Side-chain swaps in a nanobody against a Rieske iron-sulfur protein

The target is the Rieske iron-sulfur subunit of the cytochrome bc1 complex from Actinomycetes, or possibly one domain of it. The binder is a 118-residue nanobody, numbered sequentially rather than by an antibody scheme.

Target sequence: MNARRRTVLSAGAAALVTGCGSSGGGGGGESSPPASGGAELTRTSEIPVGGGTIFEDRKVVVTQPAAGEFKAFSAVCTHAGCIVSSVAEGTIDCACHGSRFSVEDGAVEQGPATRPLPAERITVEGGSIRLA

Starting nanobody: QVQLQESGGGLVQAGGSLRLSCAASGSISSDNFMGWYRQAPGKEREFVAAIDWGGVTYYADSVKGRFTISRDNAKNTVYLQMNSLKPEDTAVYYCAVTDIARPGLRYWGQGTQVTVSS

Folding the sequences together gives this model.
């Protein structure tokens, strides 16, 4: 039995705008699927100051350019799609062809890549870092 | 906002020790990093050490094993114990506080001189 199936159209309510369908078809904002509940990606203690940590299974690199300042980027190199291999000396390095990206904003610092690493949204609270 | 007062700098011979302190006053969230940076003449300011509210510590490689950072949360004060000092540690040392709840917001002290003579 489906309580939602009671198509209760009372006869006798003429000027009634019953609710849903504010926009025809194509305009609805299907809100994005619920984000994960913020499963913990890592702890702040796992991210070196001036460096970063690569999470290969999630294809994300998290950086700490300055103490208490955390950022995240796609770990997928924009040149040929390799996963970046290390973070050292202020850059995120891809070993496939030698591309390097800034730990601060993902900008290309050394080609052959020509596009920055896309930013990933994170939240930082209580020593926990979560993908948003 | 937040004001930072450093103390404990001075002149010391190589191999000696100093203890720096920095007291924070004003309104900061409980989820913060306190730490130290330094700048030698003609060089960029560089990270030295940091500690979060929960006591997790971070050190630059150049000071690891010689310097110890600690904090007293009741006094909003961070300390840097500097042992086995080298002439290369000569710099102005700056206290910094980063409020994680307000990303990109960092407060700086005015600095305290540390001079290590050989």
């Amino acid at each position: 039995m489906n309580a939602r199936r009671r198509t209760v159209l009372s006869a006798g309510a003429a000027a009634l705008v019953t609710g849903c369908g504010s926009s025809g078809g194509g305009g609805g904002g299907e809100s994005s699927p619920p984000a994960s509940g913020g499963a913990e990606l890592t702890r702040t203690s796992e991210i070196p100051v001036g460096g970063g940590t690569i999470f290969e299974d999630r294809k994300v690199v998290v950086t700490q350019p300055a103490a208490g300042e955390f950022k995240a980027f796609s770990a997928v190199c924009t040149h040929a799609g390799c996963i970046v291999s290390s973070v050292a000396e202020g850059t995120i390095d891809c070993a496939c062809h030698g591309s390097r990206f800034s730990v601060e904003d993902g900008a290309v610092e050394q080609g052959p890549a020509t596009r920055p690493l896309p930013a990933e949204r994170i939240t930082v609270e209580g020593g926990s870092i979560r993908l948003a | 906002q937040v004001q930072l007062q450093e103390s404990g700098g001075g002149l010391v011979q190589a191999g000696g020790s100093l203890r720096l302190s920095c007291a924070a006053s004003g309104s900061i969230s409980s989820d913060n990093f306190m730490g130290w940076y330094r700048q030698a003449p003609g060089k960029e300011r560089e990270f030295v050490a940091a500690i979060d509210w929960g006591g997790v510590t971070y050190y630059a490689d150049s000071v690891k094993g010689r310097f110890t950072i600690s904090r007293d949360n009741a006094k909003n004060t961070v300390y840097l114990q500097m042992n086995s000092l080298k002439p290369e540690d000569t710099a102005v040392y700056y206290c910094a506080v980063t409020d994680i709840a307000r990303p990109g917001l960092r407060y700086w002290g005015q600095g305290t001189q540390v001079t290590v003579s050989s």

The site comprises helical Thr44 and Ser45, the loop containing Val49, the stretch from Gln64 to Phe70, and a strand and loop from Val124 to Gly127. All structures and binding outcomes here are computed, and none comes from an experiment. Each mutant is compared with the parent sequence, the best design so far, and its swaps are kept only if it improves on that parent.

1. Binder Asp31 in CDR1 hydrogen-bonds to the backbone of target Gly126, while its neighbour Phe33 rests on target Ala67, Gly68 and Phe70. It is Asp31→Gly + Phe33→Tyr that we consider first: predicted binding worsens greatly. No reliable complex emerges. The lost carboxylate or the added hydroxyl could be responsible.

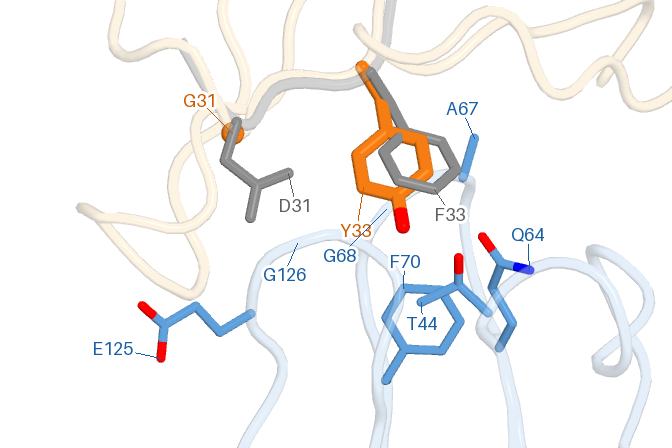
Asp31→Gly + Phe33→Tyr near target Ala67, Phe70 and Gly126, with old side chains gray, new ones orange and target residues blue. These views use one predicted model apiece and draw its polar contacts as dashes; a bond that most other predictions lack is treated as absent in the text.

2. Binder Arg106 in CDR3 only grazes target Ala66 and Glu69. The predicted consequence of Arg106→Lys is weakened binding. Lysine does form a salt bridge with target Glu69, so the contacts leave the decline unexplained.

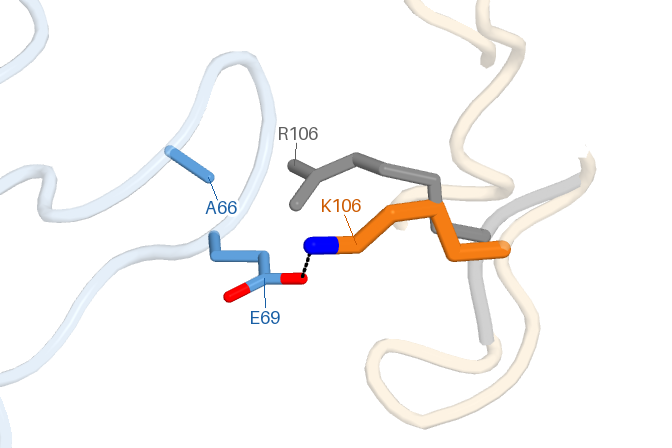
Arg106→Lys beside target Ala66 and Glu69.

3. Binder Tyr58 in CDR2 hydrogen-bonds to the backbone of target Thr44 and Ser45 and lies against Ser45 and Val49. Through Tyr58→Ile, modelled affinity falls steeply. The binder has no dependable placement, probably because isoleucine offers neither a broad ring nor a hydrogen-bond donor on its side chain.

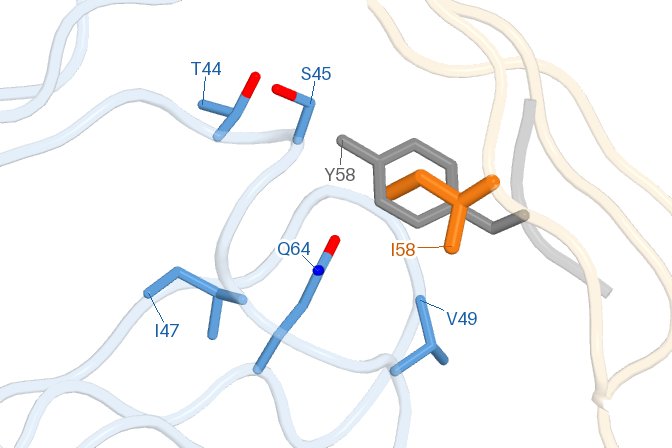
Tyr58→Ile near target Thr44, Ser45 and Val49.

4. Binder Asp52 in CDR2 scarcely reaches target Thr44. With Asp52→Glu in place, the target is predicted to be engaged better than by the parent sequence. Glutamate hydrogen-bonds to that threonine, its extra methylene apparently bringing the carboxylate within range. This mutant becomes the parent.

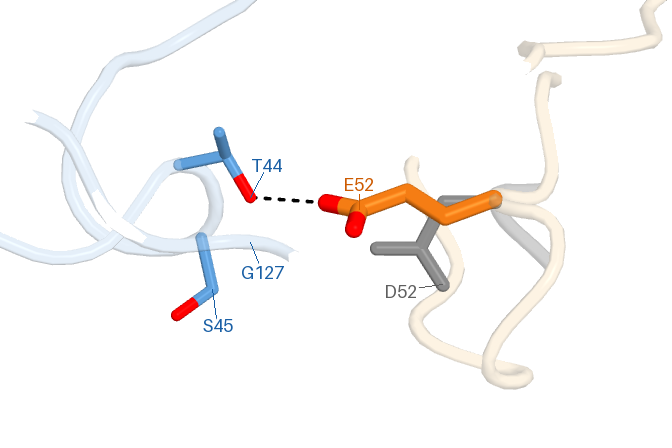
Asp52→Glu near target Thr44, Ser45 and Gly127.

5. Binder Phe33 covers target Ala67, Gly68 and Phe70. The swap here is Phe33→Leu, and computed binding worsens sharply. No trustworthy pose is found. Leucine is also hydrophobic, which suggests that shape matters at this position as well.

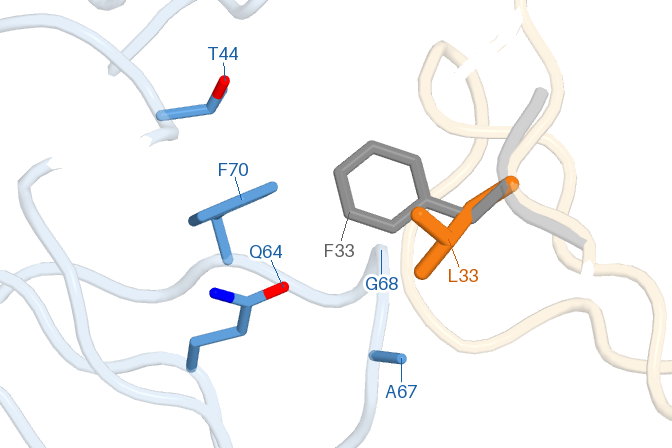
Phe33→Leu facing target Ala67, Gly68 and Phe70.

6. Binder Tyr58 meets target Thr44, Ser45 and Val49. The expected consequence of Tyr58→Pro is greatly weakened binding, with no credible docking. Proline removes the aromatic face and hydroxyl, and may also distort the binder's backbone.

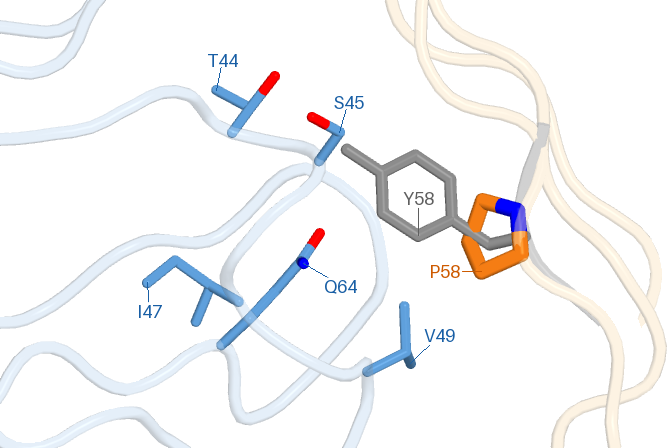
Tyr58→Pro near target Thr44, Ser45 and Val49.

7. Binder Thr98 in CDR3 hydrogen-bonds to the backbone of target Ala67 and touches Gly68. When Thr98→Leu modifies the binder, predicted affinity falls a long way. Leucine contacts target Gly68 and Glu69, but the hydrogen bond is gone. Added packing seems a poor substitute for a polar partner to that backbone.

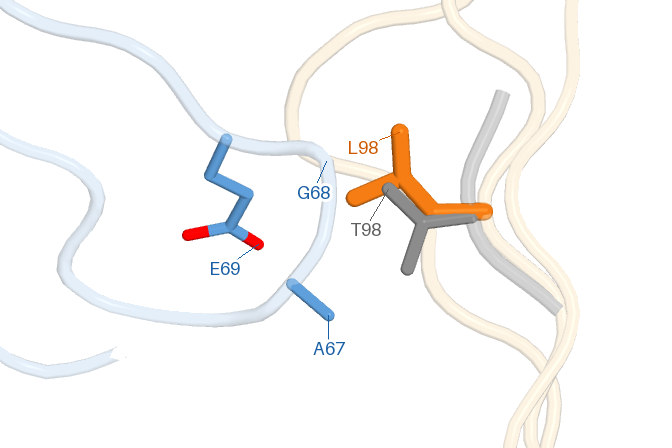
Thr98→Leu against target Ala67, Gly68 and Glu69.

8. Binder Thr98 still holds target Ala67 and Gly68. With Thr98→Gly in place, modelled engagement is far worse than for the parent sequence, and the pose is uncertain. Glycine and leucine differ widely in size but both lack a hydroxyl, pointing to the hydrogen bond as the likely requirement.

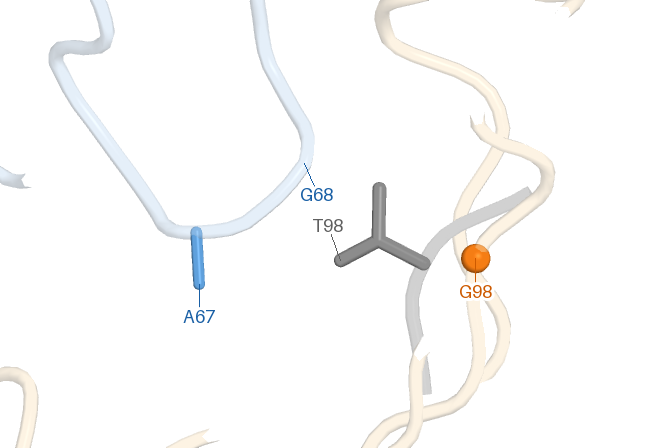
Thr98→Gly beside target Ala67 and Gly68.

9. We return to binder Phe33, on target Ala67, Gly68 and Phe70. This time the swap is Phe33→Val: predicted binding improves. Valine keeps target Ala67 and Gly68 but gives up Phe70, while binder Tyr58 trades its packing on target Ser45 for Gln64. A compact, β-branched side chain may fit this loop better than phenylalanine or leucine. The mutant becomes the parent, carrying Val33 and Glu52.

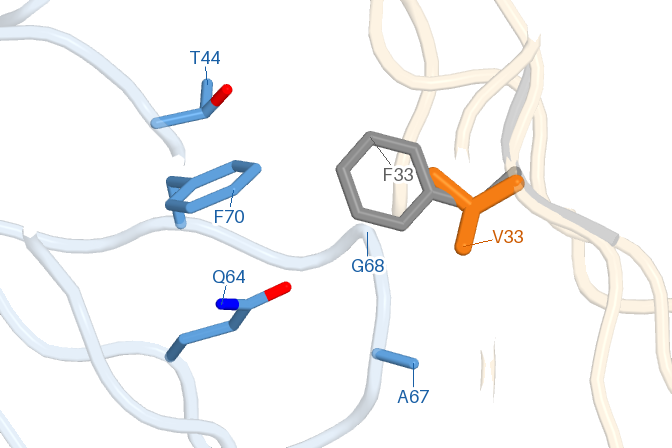
Phe33→Val near target Gln64, Ala67, Gly68 and Phe70.

10. Binder Tyr58 now bonds to the backbone of target Thr44 and rests on Val49 and Gln64, and binder Ile100 in CDR3 touches target Val124. The computed consequence of Tyr58→Asp + Ile100→Val is much weaker binding. No convincing complex forms. Losing the ring at 58 fits the earlier pattern, though the shorter residue at 100 may contribute.

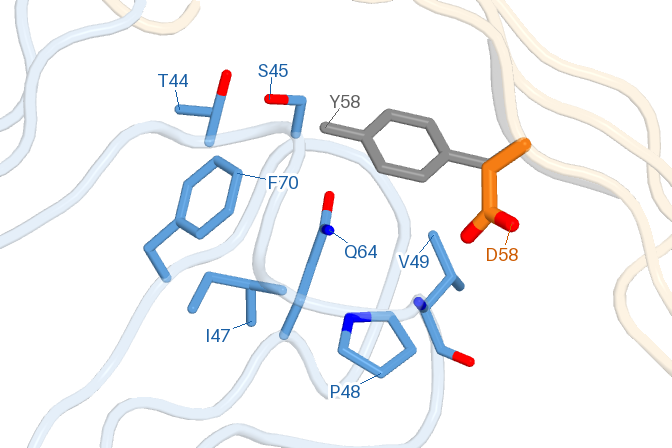
Tyr58→Asp near target Thr44, Val49 and Gln64.

11. Binder Ile100 leans on target Val124. Through Ile100→Tyr, predicted affinity falls heavily. Tyrosine spreads across target Gly68, Phe70 and Val124, while binder Pro103 loses contact with target Glu69. The larger ring may disturb how CDR3 sits in this parent.

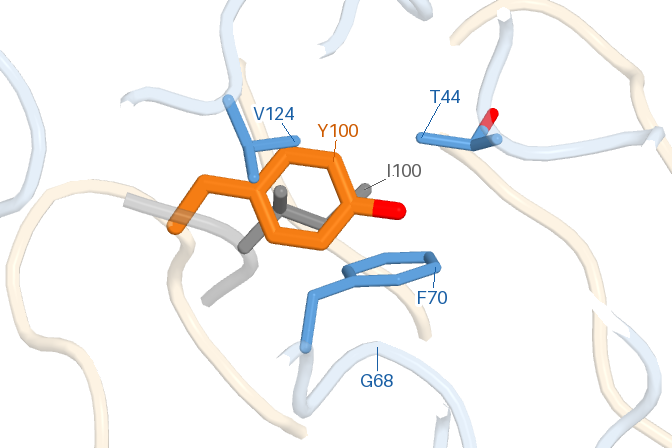
Ile100→Tyr against target Gly68, Phe70 and Val124.

12. Binder Tyr58 meets target Thr44, Val49 and Gln64, and binder Ile100 meets target Val124. With Tyr58→Trp + Ile100→Tyr in place, the target is predicted to be engaged far better than by the parent sequence. The pose shifts, and tryptophan covers target Thr44, Val49 and Gln64 while hydrogen-bonding to the Ile47 backbone. Binder Tyr100 contacts the same residues as in mutant 11, and binder Pro103 again leaves target Glu69. Trp58 is the only difference from that mutant, and its wider ring may seat the binder so that Tyr100 is accommodated. Tryptophan is not tested alone, so the tyrosine's own value is unknown. Both swaps enter the parent.

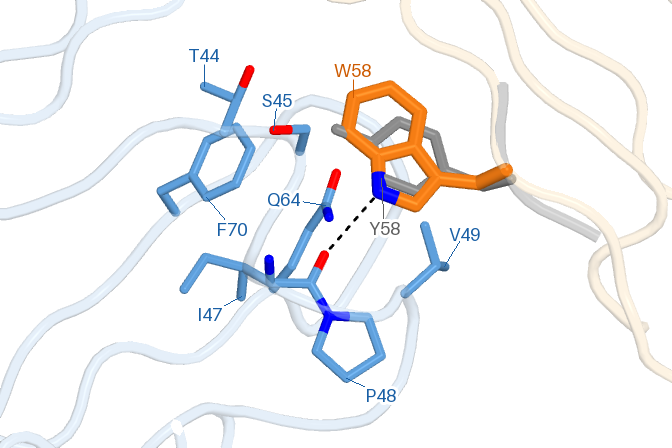
Tyr58→Trp among target Thr44, Ile47, Val49 and Gln64.

13. Binder Glu52 hydrogen-bonds to target Thr44. It is Glu52→Ser that we examine here: modelled binding worsens severely. The binder finds no reliable position. Serine can form hydrogen bonds, but is uncharged and probably too short to make this one.

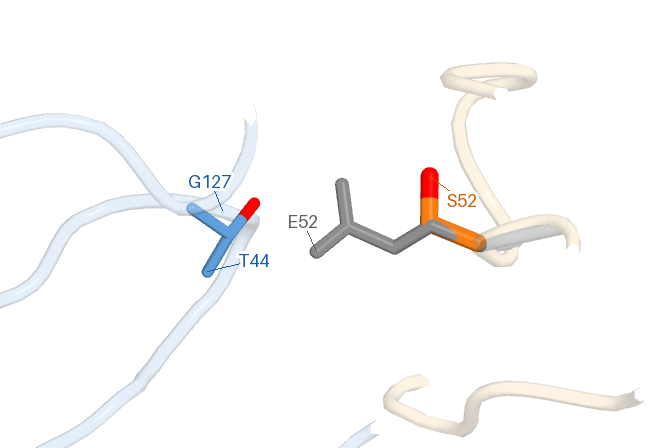
Glu52→Ser near target Thr44 and Gly127.

14. Binder Thr98 holds target Ala67 and Gly68, and binder Tyr100 lies over target Gly68, Phe70 and Val124. The predicted consequence of Thr98→Asp + Tyr100→Arg is greatly weakened binding, without a dependable pose. Aspartate cannot normally donate a hydrogen bond, and arginine brings charge to a nonpolar patch. Either could account for the loss.

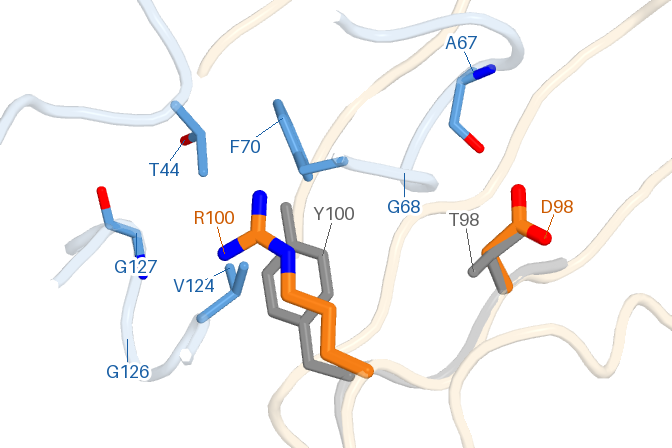
Thr98→Asp + Tyr100→Arg near target Ala67, Gly68, Phe70 and Val124.

15. Binder Val33 and Thr98 both contact target Ala67 and Gly68. Through Val33→Gln + Thr98→Trp, computed affinity falls steeply. The docking is unresolved. Two larger side chains may crowd this loop, and the threonine hydroxyl is lost again, but their effects cannot be separated.

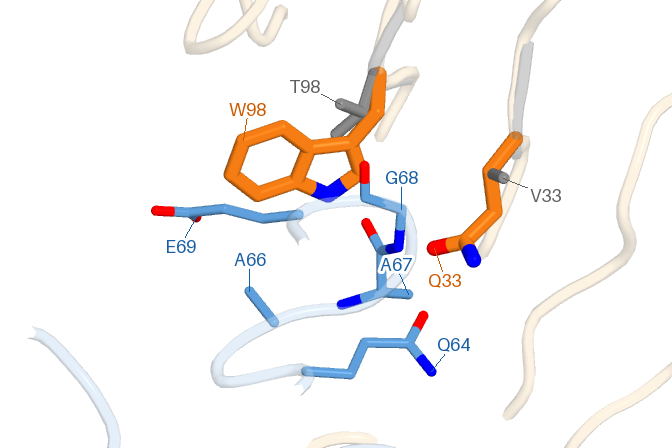
Val33→Gln + Thr98→Trp along target Ala66, Ala67, Gly68 and Glu69.

16. In the current parent, binder Arg106 forms a salt bridge with target Glu69. With Arg106→Ile in place, predicted engagement is about as good as for the parent sequence, which is retained. Isoleucine only brushes target Ala66 and Glu69. The ion pair appears to add little, perhaps because water competes for both charges.

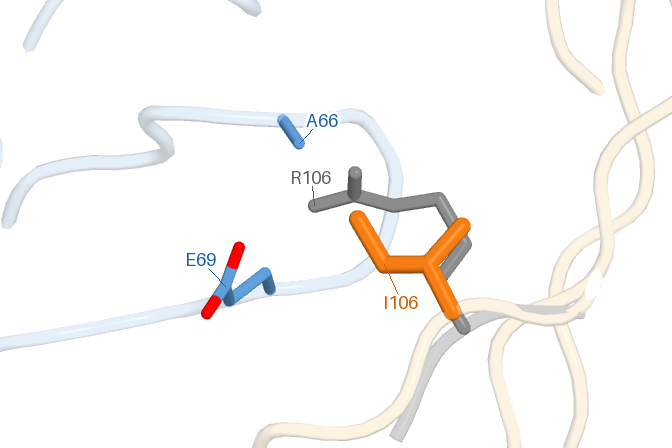
Arg106→Ile beside target Ala66 and Glu69.

17. Binder Glu52 keeps its hydrogen bond to target Thr44. The swap is Glu52→Thr, and expected binding worsens greatly. No credible pose results. As with serine, a short neutral side chain seems unable to stand in for the carboxylate.

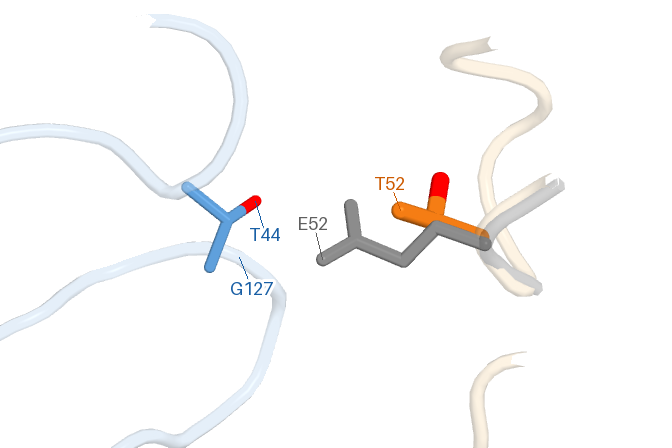
Glu52→Thr near target Thr44 and Gly127.

18. Binder Val33 rests on target Ala67 and Gly68, and binder Arg106 pairs with target Glu69. The modelled consequence of Val33→Leu + Arg106→Asn is weakened binding. Leucine keeps valine's partners, and asparagine both touches and hydrogen-bonds to target Glu69. However, the pose shifts and binder Trp58 loses target Gln64. Leucine may be nudging the binder aside, although neither swap is isolated here.

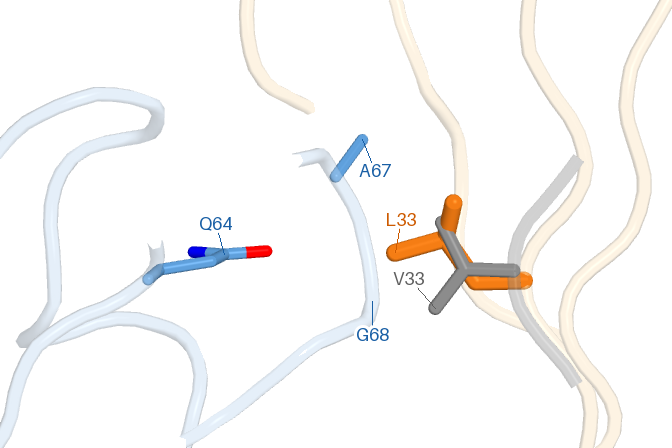
Val33→Leu near target Gln64, Ala67 and Gly68.

The best design overall is mutant 12, which carries Phe33→Val + Asp52→Glu + Tyr58→Trp + Ile100→Tyr. It has a confidently modelled interface and is predicted to bind far better than the starting nanobody.

Final nanobody: QVQLQESGGGLVQAGGSLRLSCAASGSISSDNVMGWYRQAPGKEREFVAAIEWGGVTWYADSVKGRFTISRDNAKNTVYLQMNSLKPEDTAVYYCAVTDYARPGLRYWGQGTQVTVSS

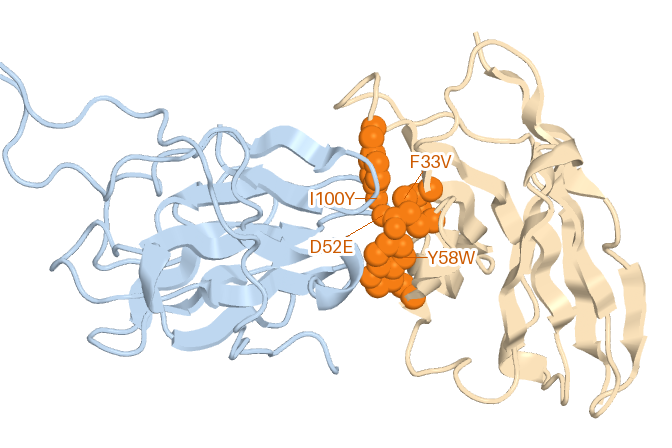
The whole final complex, with the target pale blue, the binder pale orange and the side chains that differ from the start as orange spheres.

The predictions favor a large aromatic hydrogen-bond donor at binder position 58, best of all tryptophan, spanning target Thr44, Ile47, Val49 and Gln64. At binder 52 they favor glutamate, which reaches target Thr44. Against target Ala67 and Gly68, they favor compact valine at binder 33 and threonine at 98, with its bond to the backbone. Tyrosine at binder 100 covers target Phe70 and Val124, but is favored only in company with Trp58.

Binder Asp31, Tyr37, Phe47 and Val56 also contact the target, though their individual worth is untested, and the salt bridge from binder 106 looks dispensable. The predictions argue against nonaromatic residues at 58, short alcohols at 52, leucine at 33 and the tested replacements for Thr98, none of which keeps its hydroxyl.